The target is the addiction module toxin RelE from Bacteroidota: MRVHLIKRQTIELFVAKNARGRSSFQNWLTVVKFADWNKPEDIRKTFGAADLLGNGSERVVFDLGGNNYRLICKYVFGERQVHLFVCWIGTHAEYDKLCADNQQYNINSY

The starting design is an 82-residue minibinder: MNEKEKKLHRRSLYNARRLVKMLKHFDATYEVGPGERPLQLVITIFSSDEDDLEEIRFIAFDNFGPGGKNLFAEVILKKIPQ

Structure prediction before any mutation:
Amino acid sequence: MRVHLIKRQTIELFVAKNARGRSSFQNWLTVVKFADWNKPEDIRKTFGAADLLGNGSERVVFDLGGNNYRLICKYVFGERQVHLFVCWIGTHAEYDKLCADNQQYNINSY
Amino acid sequence: MNEKEKKLHRRSLYNARRLVKMLKHFDATYEVGPGERPLQLVITIFSSDEDDLEEIRFIAFDNFGPGGKNLFAEVILKKIPQ
Repeated sequence: MRVHLIKRQTIELFVAKNARGRSSFQNWLTVVKFADWNKPEDIRKTFGAADLLGNGSERVVFDLGGNNYRLICKYVFGERQVHLFVCWIGTHAEYDKLCADNQQYNINSY
Repeated sequence: MNEKEKKLHRRSLYNARRLVKMLKHFDATYEVGPGERPLQLVITIFSSDEDDLEEIRFIAFDNFGPGGKNLFAEVILKKIPQ
């Protein structure tokens, strides 16, 4: 299934404020646009460093910008598309803090 | 109802529940009511955010087909003032 990203604008706004990550996030957008995912494991096939979060969260964490940034998304496998929601974007250090508070499963900044 | 319609009905109810859960990711409210056809649900979704309505339209197409409508479900999108 093709990926319906919700929202591309969220990524573009983050990149506008965080130019260091521009090329990595633009590459991520392109790879996602042409991805063909039918199950969560396919996400890791596309992005080998992606972390599928447990606890029924239906969330995945991407490592971007040479380990400088983390992107949390929630995935929903629909009838014909995967709906991929951007939940949170931040630095590696900010992500570690989220995990210390167990917030990676529930945070939704967008 | 024949077996094809029974399967579509169960699938439509599942997809309606899934859509409603996804609405928490948007600045939107919704109402569920009966449609014009037997066993049909109508989900009316309200938002002031045009970008949210566009994304919800794609989800409705995925769940129910072109126009966000099938035999057992219909999605209606309504823009409201901010």

The site spans several target strands, which present His4, Ile6, Val76, His83 and Phe85, and nearby loops carrying Lys7 and the stretch from Gly78 to Gln81. The binder covers it mainly with two helices. All structures and binding outcomes here come from computation, not measurement. Each candidate makes replacements in the incumbent, the best binder so far, and is compared with it.

Problem: What happens with glutamate in place of Asp62, in the second helix?

Solution: Predicted binding is greatly reduced. Asp62 hydrogen bonds to target His83 and the backbone of Glu79, Arg80 and Gln81. Glutamate keeps the charge but is probably too long for this loop, and the candidate has no reliable docking.

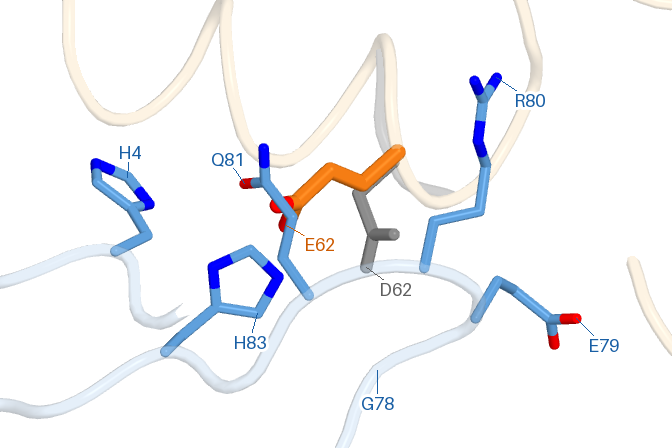
Glutamate (orange) in place of Asp62 (gray), overlaid on the incumbent's pose, with target Gly78 to Gln81 and His83 (blue). Throughout, dashed lines are the polar contacts of just the one model drawn; the text goes by what most predictions agree on, which may be fewer bonds.

Problem: How does glycine fare in place of His25, in the first helix?

Solution: It ranks far lower. His25 rests against target Phe85. Glycine has no side chain to offer that ring and may also loosen the helix; no convincing complex emerges.

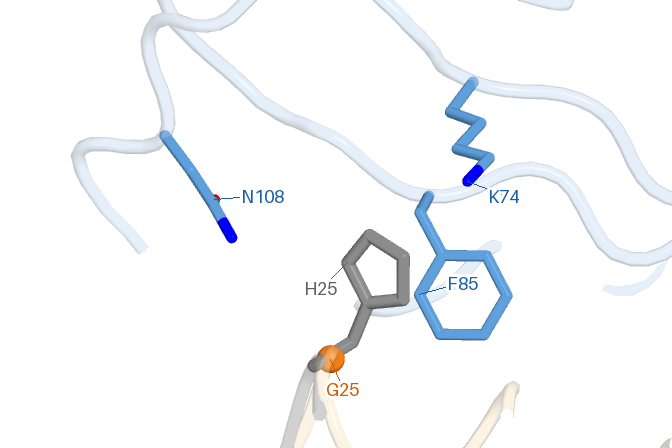
Glycine in place of His25, with target Lys74, Phe85 and Asn108.

Problem: What about glutamate in place of Arg18 and isoleucine in place of Met22, both in the first helix?

Solution: The pair is expected to reduce affinity sharply. Arg18 forms a salt bridge with target Glu79, while Met22 lies against target Val76, His83 and Phe85. Charge repulsion or poorer packing could be responsible, but the pose is uncertain and the effects cannot be separated.

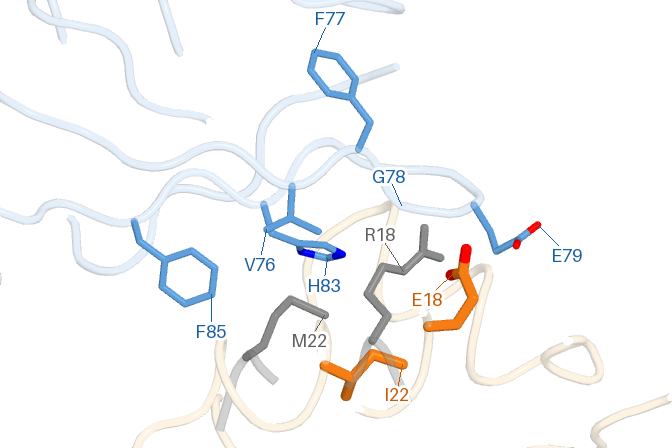
Glutamate and isoleucine in place of Arg18 and Met22, overlaid near target Val76, Glu79 and Phe85.

Problem: What does threonine do in place of Asp62?

Solution: The candidate ranks far lower. Its placement is unresolved, but a neutral, branched side chain probably cannot reproduce aspartate's hydrogen bonds to the target loop.

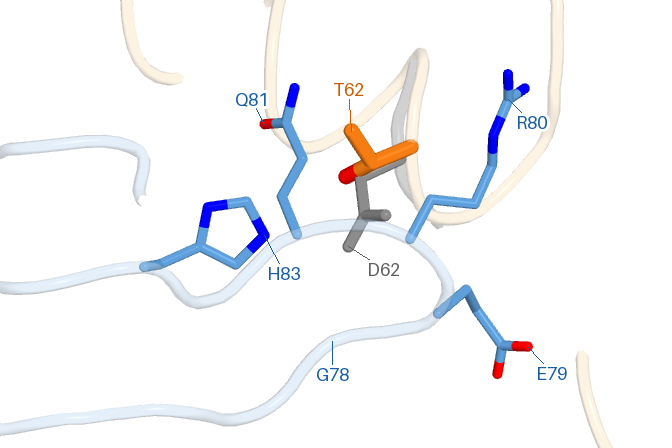
Threonine in place of Asp62, overlaid near target Gly78 to Gln81 and His83.

Problem: How does tryptophan fare in place of Glu55, in the second helix?

Solution: Predicted binding is much reduced. Glu55 hydrogen bonds to target His4 and touches Ile6 and Lys7. A bulky ring may crowd these residues, though there is no dependable structure to confirm it.

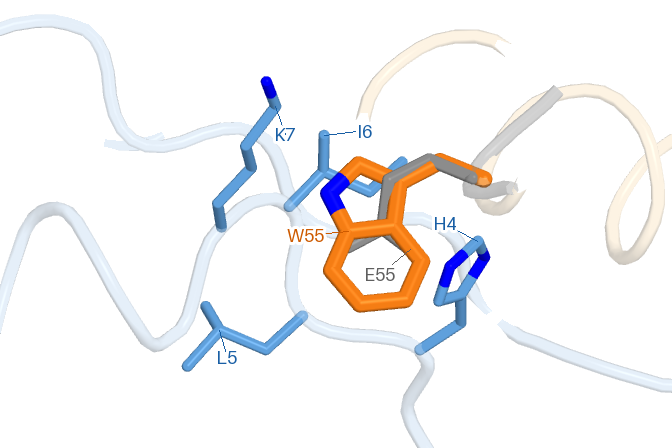
Tryptophan in place of Glu55, overlaid near target His4, Ile6 and Lys7.

Problem: What follows from glutamate in place of Asn15, in the first helix?

Solution: It ranks far lower. Asn15 hydrogen bonds to target Glu79, which would likely repel another acid. The candidate finds no clear position on the target.

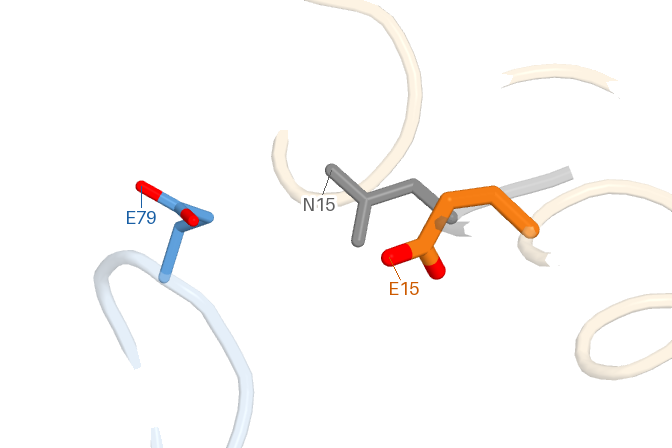
Glutamate in place of Asn15, with target Glu79.

Problem: And asparagine in place of Arg11, a turn earlier?

Solution: Expected affinity falls steeply. Arg11 forms a salt bridge with target Glu79, which short, neutral asparagine cannot do. That loss may explain why the docking becomes unreliable.

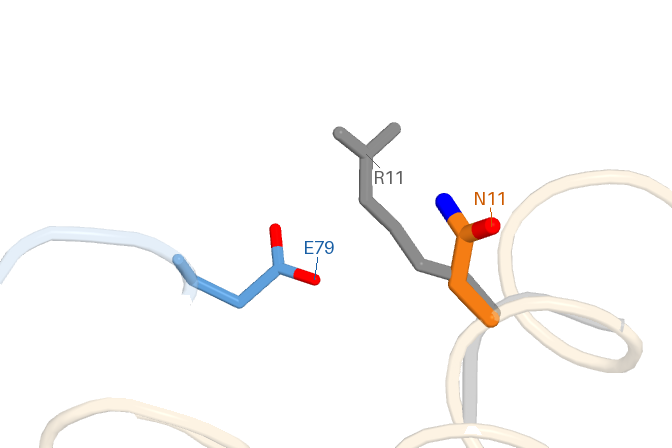
Asparagine in place of Arg11, overlaid near target Glu79.

Problem: What about aspartate in place of Glu55 and glutamate in place of Ile59, both in the second helix?

Solution: Together they rank far lower. One shortens the acid beside target His4; the other puts a charge where isoleucine leans on target His83. With no trustworthy pose, this candidate alone cannot tell us which matters.

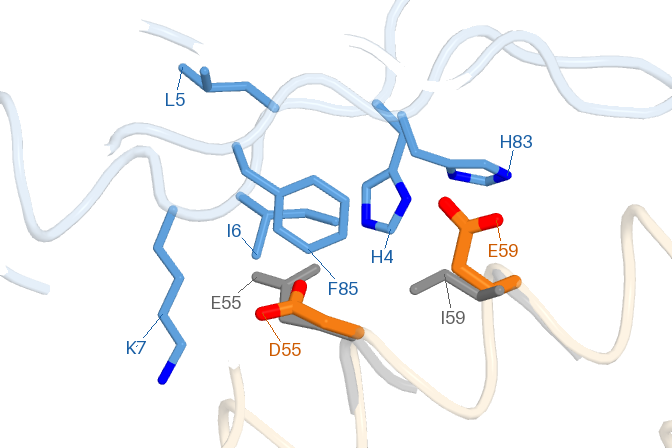
Aspartate and glutamate in place of Glu55 and Ile59, overlaid near target His4, Lys7 and His83.

Problem: How does arginine fare in place of His25?

Solution: Predicted binding is improved, and this becomes the incumbent. Arginine keeps the contact with target Phe85 and adds hydrogen bonds to Asn108 and the Val86 backbone. These may help here, although the like charge of nearby target Arg59 could offset the benefit.

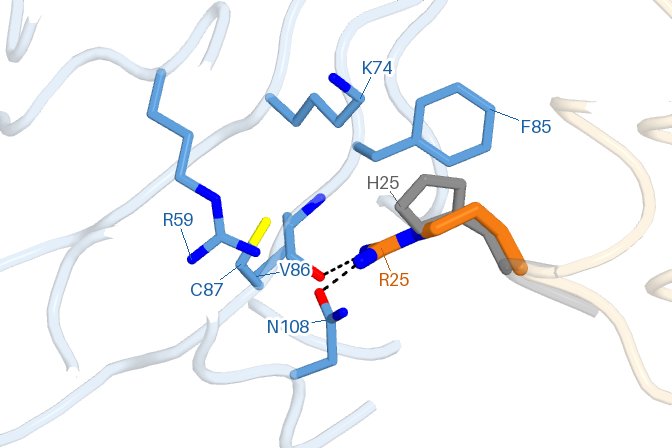
Arginine in place of His25, with target Arg59, Phe85, Val86 and Asn108.

Problem: What happens with asparagine in place of Asp49, in a binder loop?

Solution: The candidate ranks far lower. Asp49 only grazes target Lys7, and asparagine makes no lasting contact. Elsewhere, the second helix gains contacts with target Arg80 and Gln81 while the first loses packing against Gly78 and Glu79. These mixed shifts do not explain so large a drop.

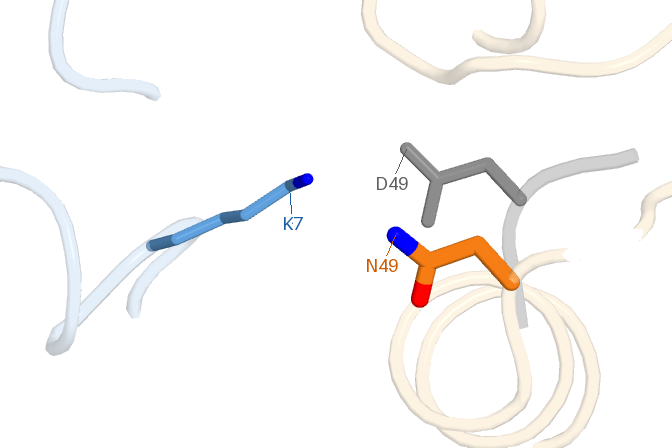
Asparagine in place of Asp49, with target Lys7.

Problem: What does aspartate do in place of Arg25?

Solution: Predicted binding is greatly reduced. An acid might seem suited to target Arg59, yet no credible complex results. Aspartate probably covers target Phe85 less well than arginine or histidine.

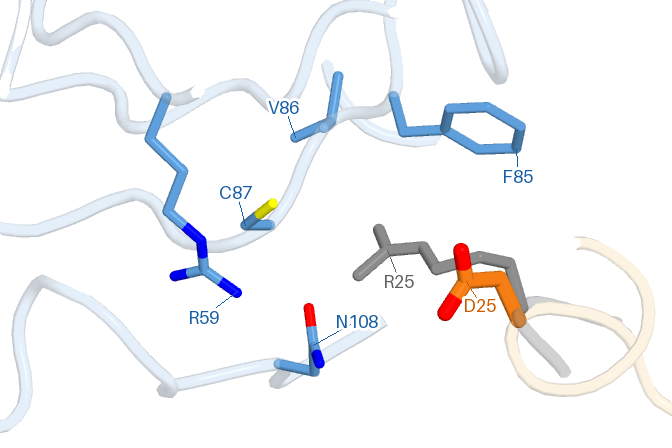
Aspartate in place of Arg25, overlaid near target Arg59, Phe85 and Asn108.

Problem: What about tyrosine in place of Phe26, in the loop after the first helix?

Solution: This is expected to reduce affinity sharply. Phe26 nestles against target Ile6 and Phe85. The added hydroxyl may be hard to accommodate in this nonpolar patch, though the new pose is uncertain.

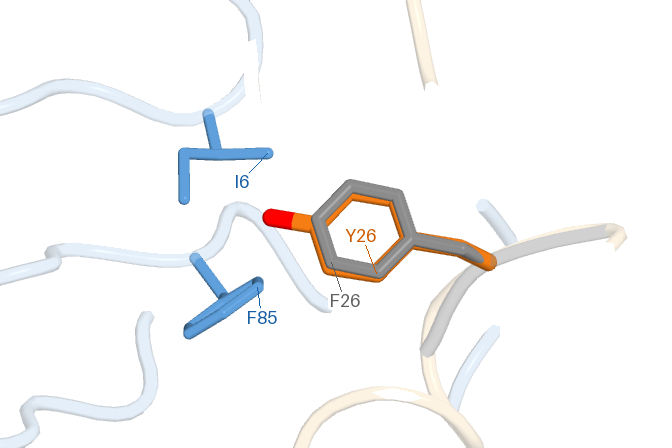
Tyrosine in place of Phe26, overlaid near target Ile6 and Phe85.

Problem: How does valine fare in place of Met22?

Solution: It ranks far lower. Methionine spans target Val76, His83 and Phe85, whereas valine reaches only Phe85. Binder Asn15, Arg18 and Glu55 also lose packing, suggesting that a long, unbranched side chain helps seat both helices.

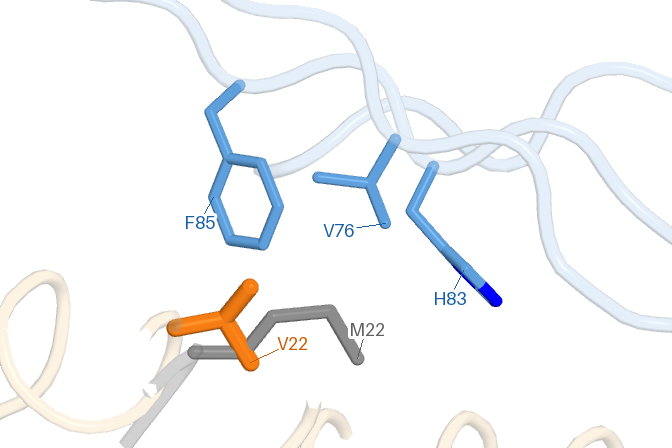
Valine in place of Met22, with target Val76, His83 and Phe85.

Problem: What follows from aspartate in place of Glu55, on its own?

Solution: Predicted binding is greatly improved, giving a new incumbent. Aspartate keeps the hydrogen bond to target His4 and the contact with Ile6, and adds packing against His4 and a salt bridge with Lys7. The shorter acid seems to position its charge better. This casts suspicion on Glu59 in the earlier pair, although that candidate also lacked Arg25.

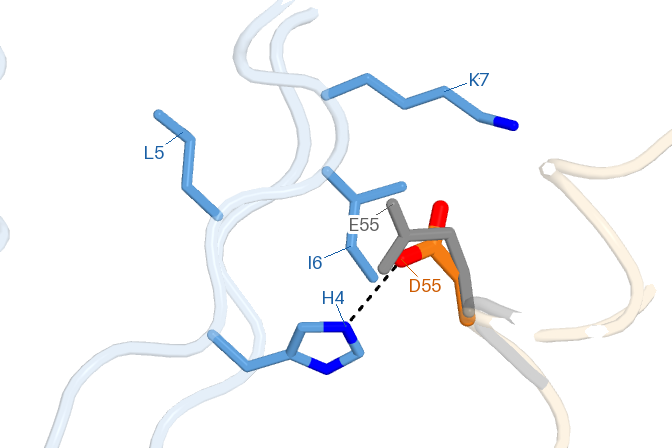
Aspartate in place of Glu55, with target His4, Ile6 and Lys7.

Problem: What about threonine in place of Phe58 and leucine in place of Asn63, both in the second helix?

Solution: The pair ranks higher, and both are carried forward. Threonine still meets target His4, while leucine, like asparagine, only brushes the target loop. Binder Asp62 gains packing against target Gln81, but binder Asn15 and Arg18 lose some of theirs. The contacts offer no clear cause, and neither replacement can be credited alone.

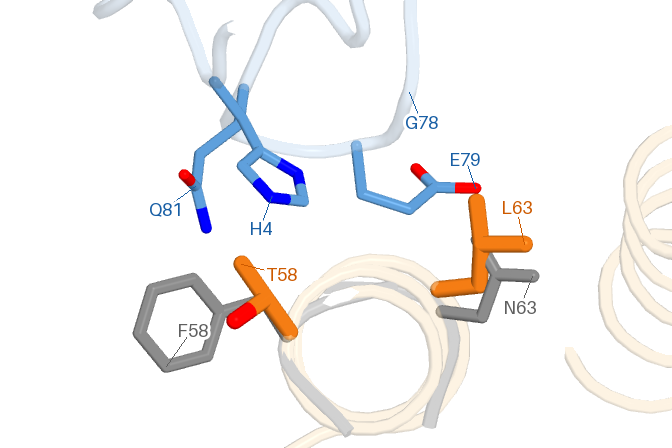
Threonine and leucine in place of Phe58 and Asn63, with target His4, Gly78, Glu79 and Gln81.

Problem: In this incumbent, what does glutamate do in place of Asp62?

Solution: Predicted binding is again much reduced. Glutamate keeps hydrogen bonds to the backbone of target Glu79 and Arg80 but loses those to Gln81 and His83. The salt bridge from binder Asp55 to target Lys7 also disappears, as though the extra length displaces the helix.

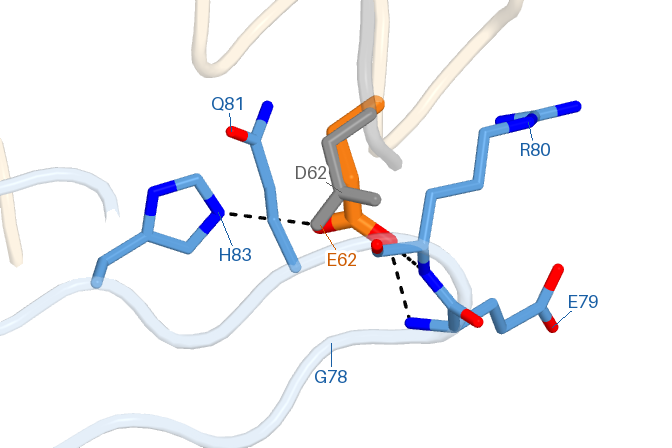
Glutamate in place of Asp62, with target Gly78 to Gln81 and His83.

Problem: How does lysine fare in place of Leu63?

Solution: It ranks lower. Both side chains merely skim the target loop. Some contacts appear elsewhere, but binder Arg18 loses its hydrogen bond to the backbone of target Phe77, and binder Asp62 its packing against target Gln81, so the effect may be indirect.

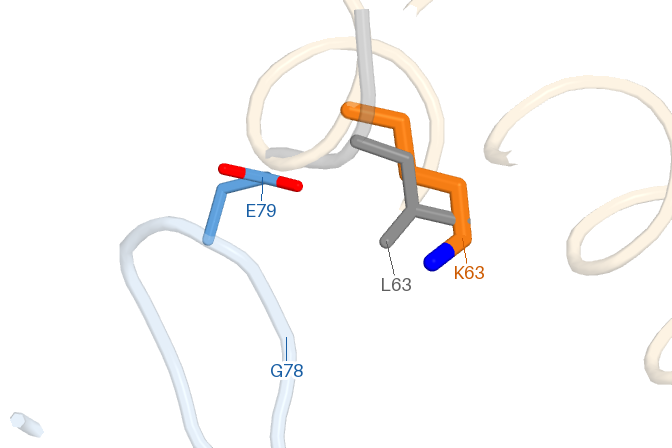
Lysine in place of Leu63, with target Gly78 and Glu79.

Problem: What happens with histidine back in place of Arg25?

Solution: Predicted binding is essentially unchanged, and the incumbent stays. Histidine keeps the contact with target Phe85, giving up the hydrogen bonds to Val86 and Asn108 but avoiding the like charge of Arg59. Arginine's earlier advantage apparently depends on the rest of the binder.

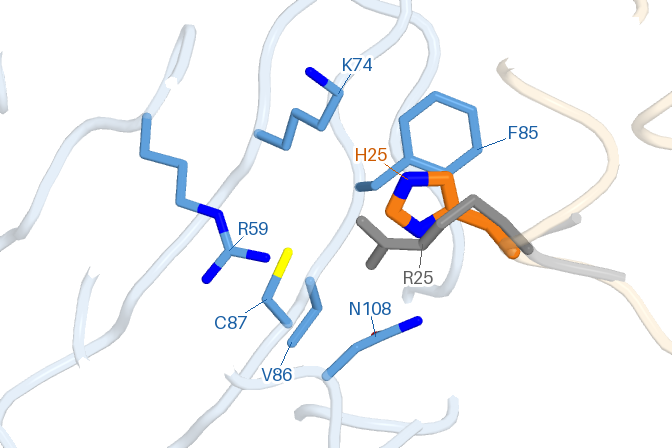
Histidine in place of Arg25, with target Arg59, Phe85, Val86 and Asn108.

The best design overall carries Arg25, Asp55, Thr58 and Leu63, has a confidently predicted interface, and ranks far higher than the start: MNEKEKKLHRRSLYNARRLVKMLKRFDATYEVGPGERPLQLVITIFSSDEDDLEDIRTIAFDLFGPGGKNLFAEVILKKIPQ

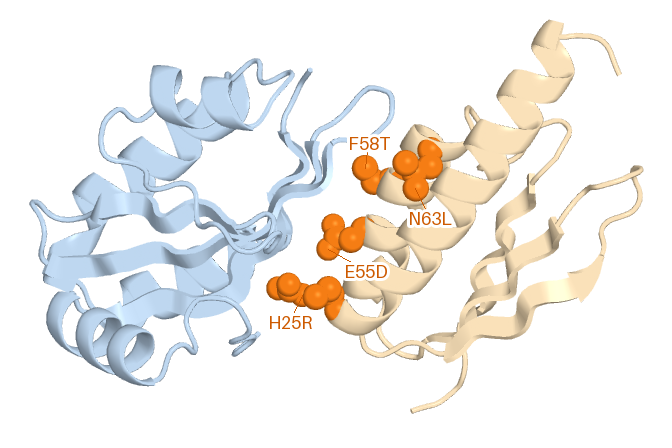
The final complex, with the target pale blue, the binder pale orange and the side chains that differ from the start as orange spheres.

Against this target, the predictions favor short acids on the binder's second helix: Asp62 for the target's His83 and the backbone from Glu79 to Gln81, and Asp55 for its His4 and Lys7. Glutamate ranks far lower at both positions. On the first helix, they favor positive or hydrogen-bond-donating side chains, with Arg11 and Asn15 facing target Glu79 and Arg18 reaching the backbone of target Phe77. Around target Phe85, they prefer flexible, nonpolar Met22, arginine or histidine at position 25, and the plain aromatic ring of Phe26.

They disfavor an acid at binder position 15 or 25, and possibly at 18 or 59, along with valine at 22, glycine at 25, tyrosine at 26 and tryptophan at 55. At the edge of the interface, they favor keeping Asp49 and pairing Thr58 with Leu63, for reasons the contacts leave open.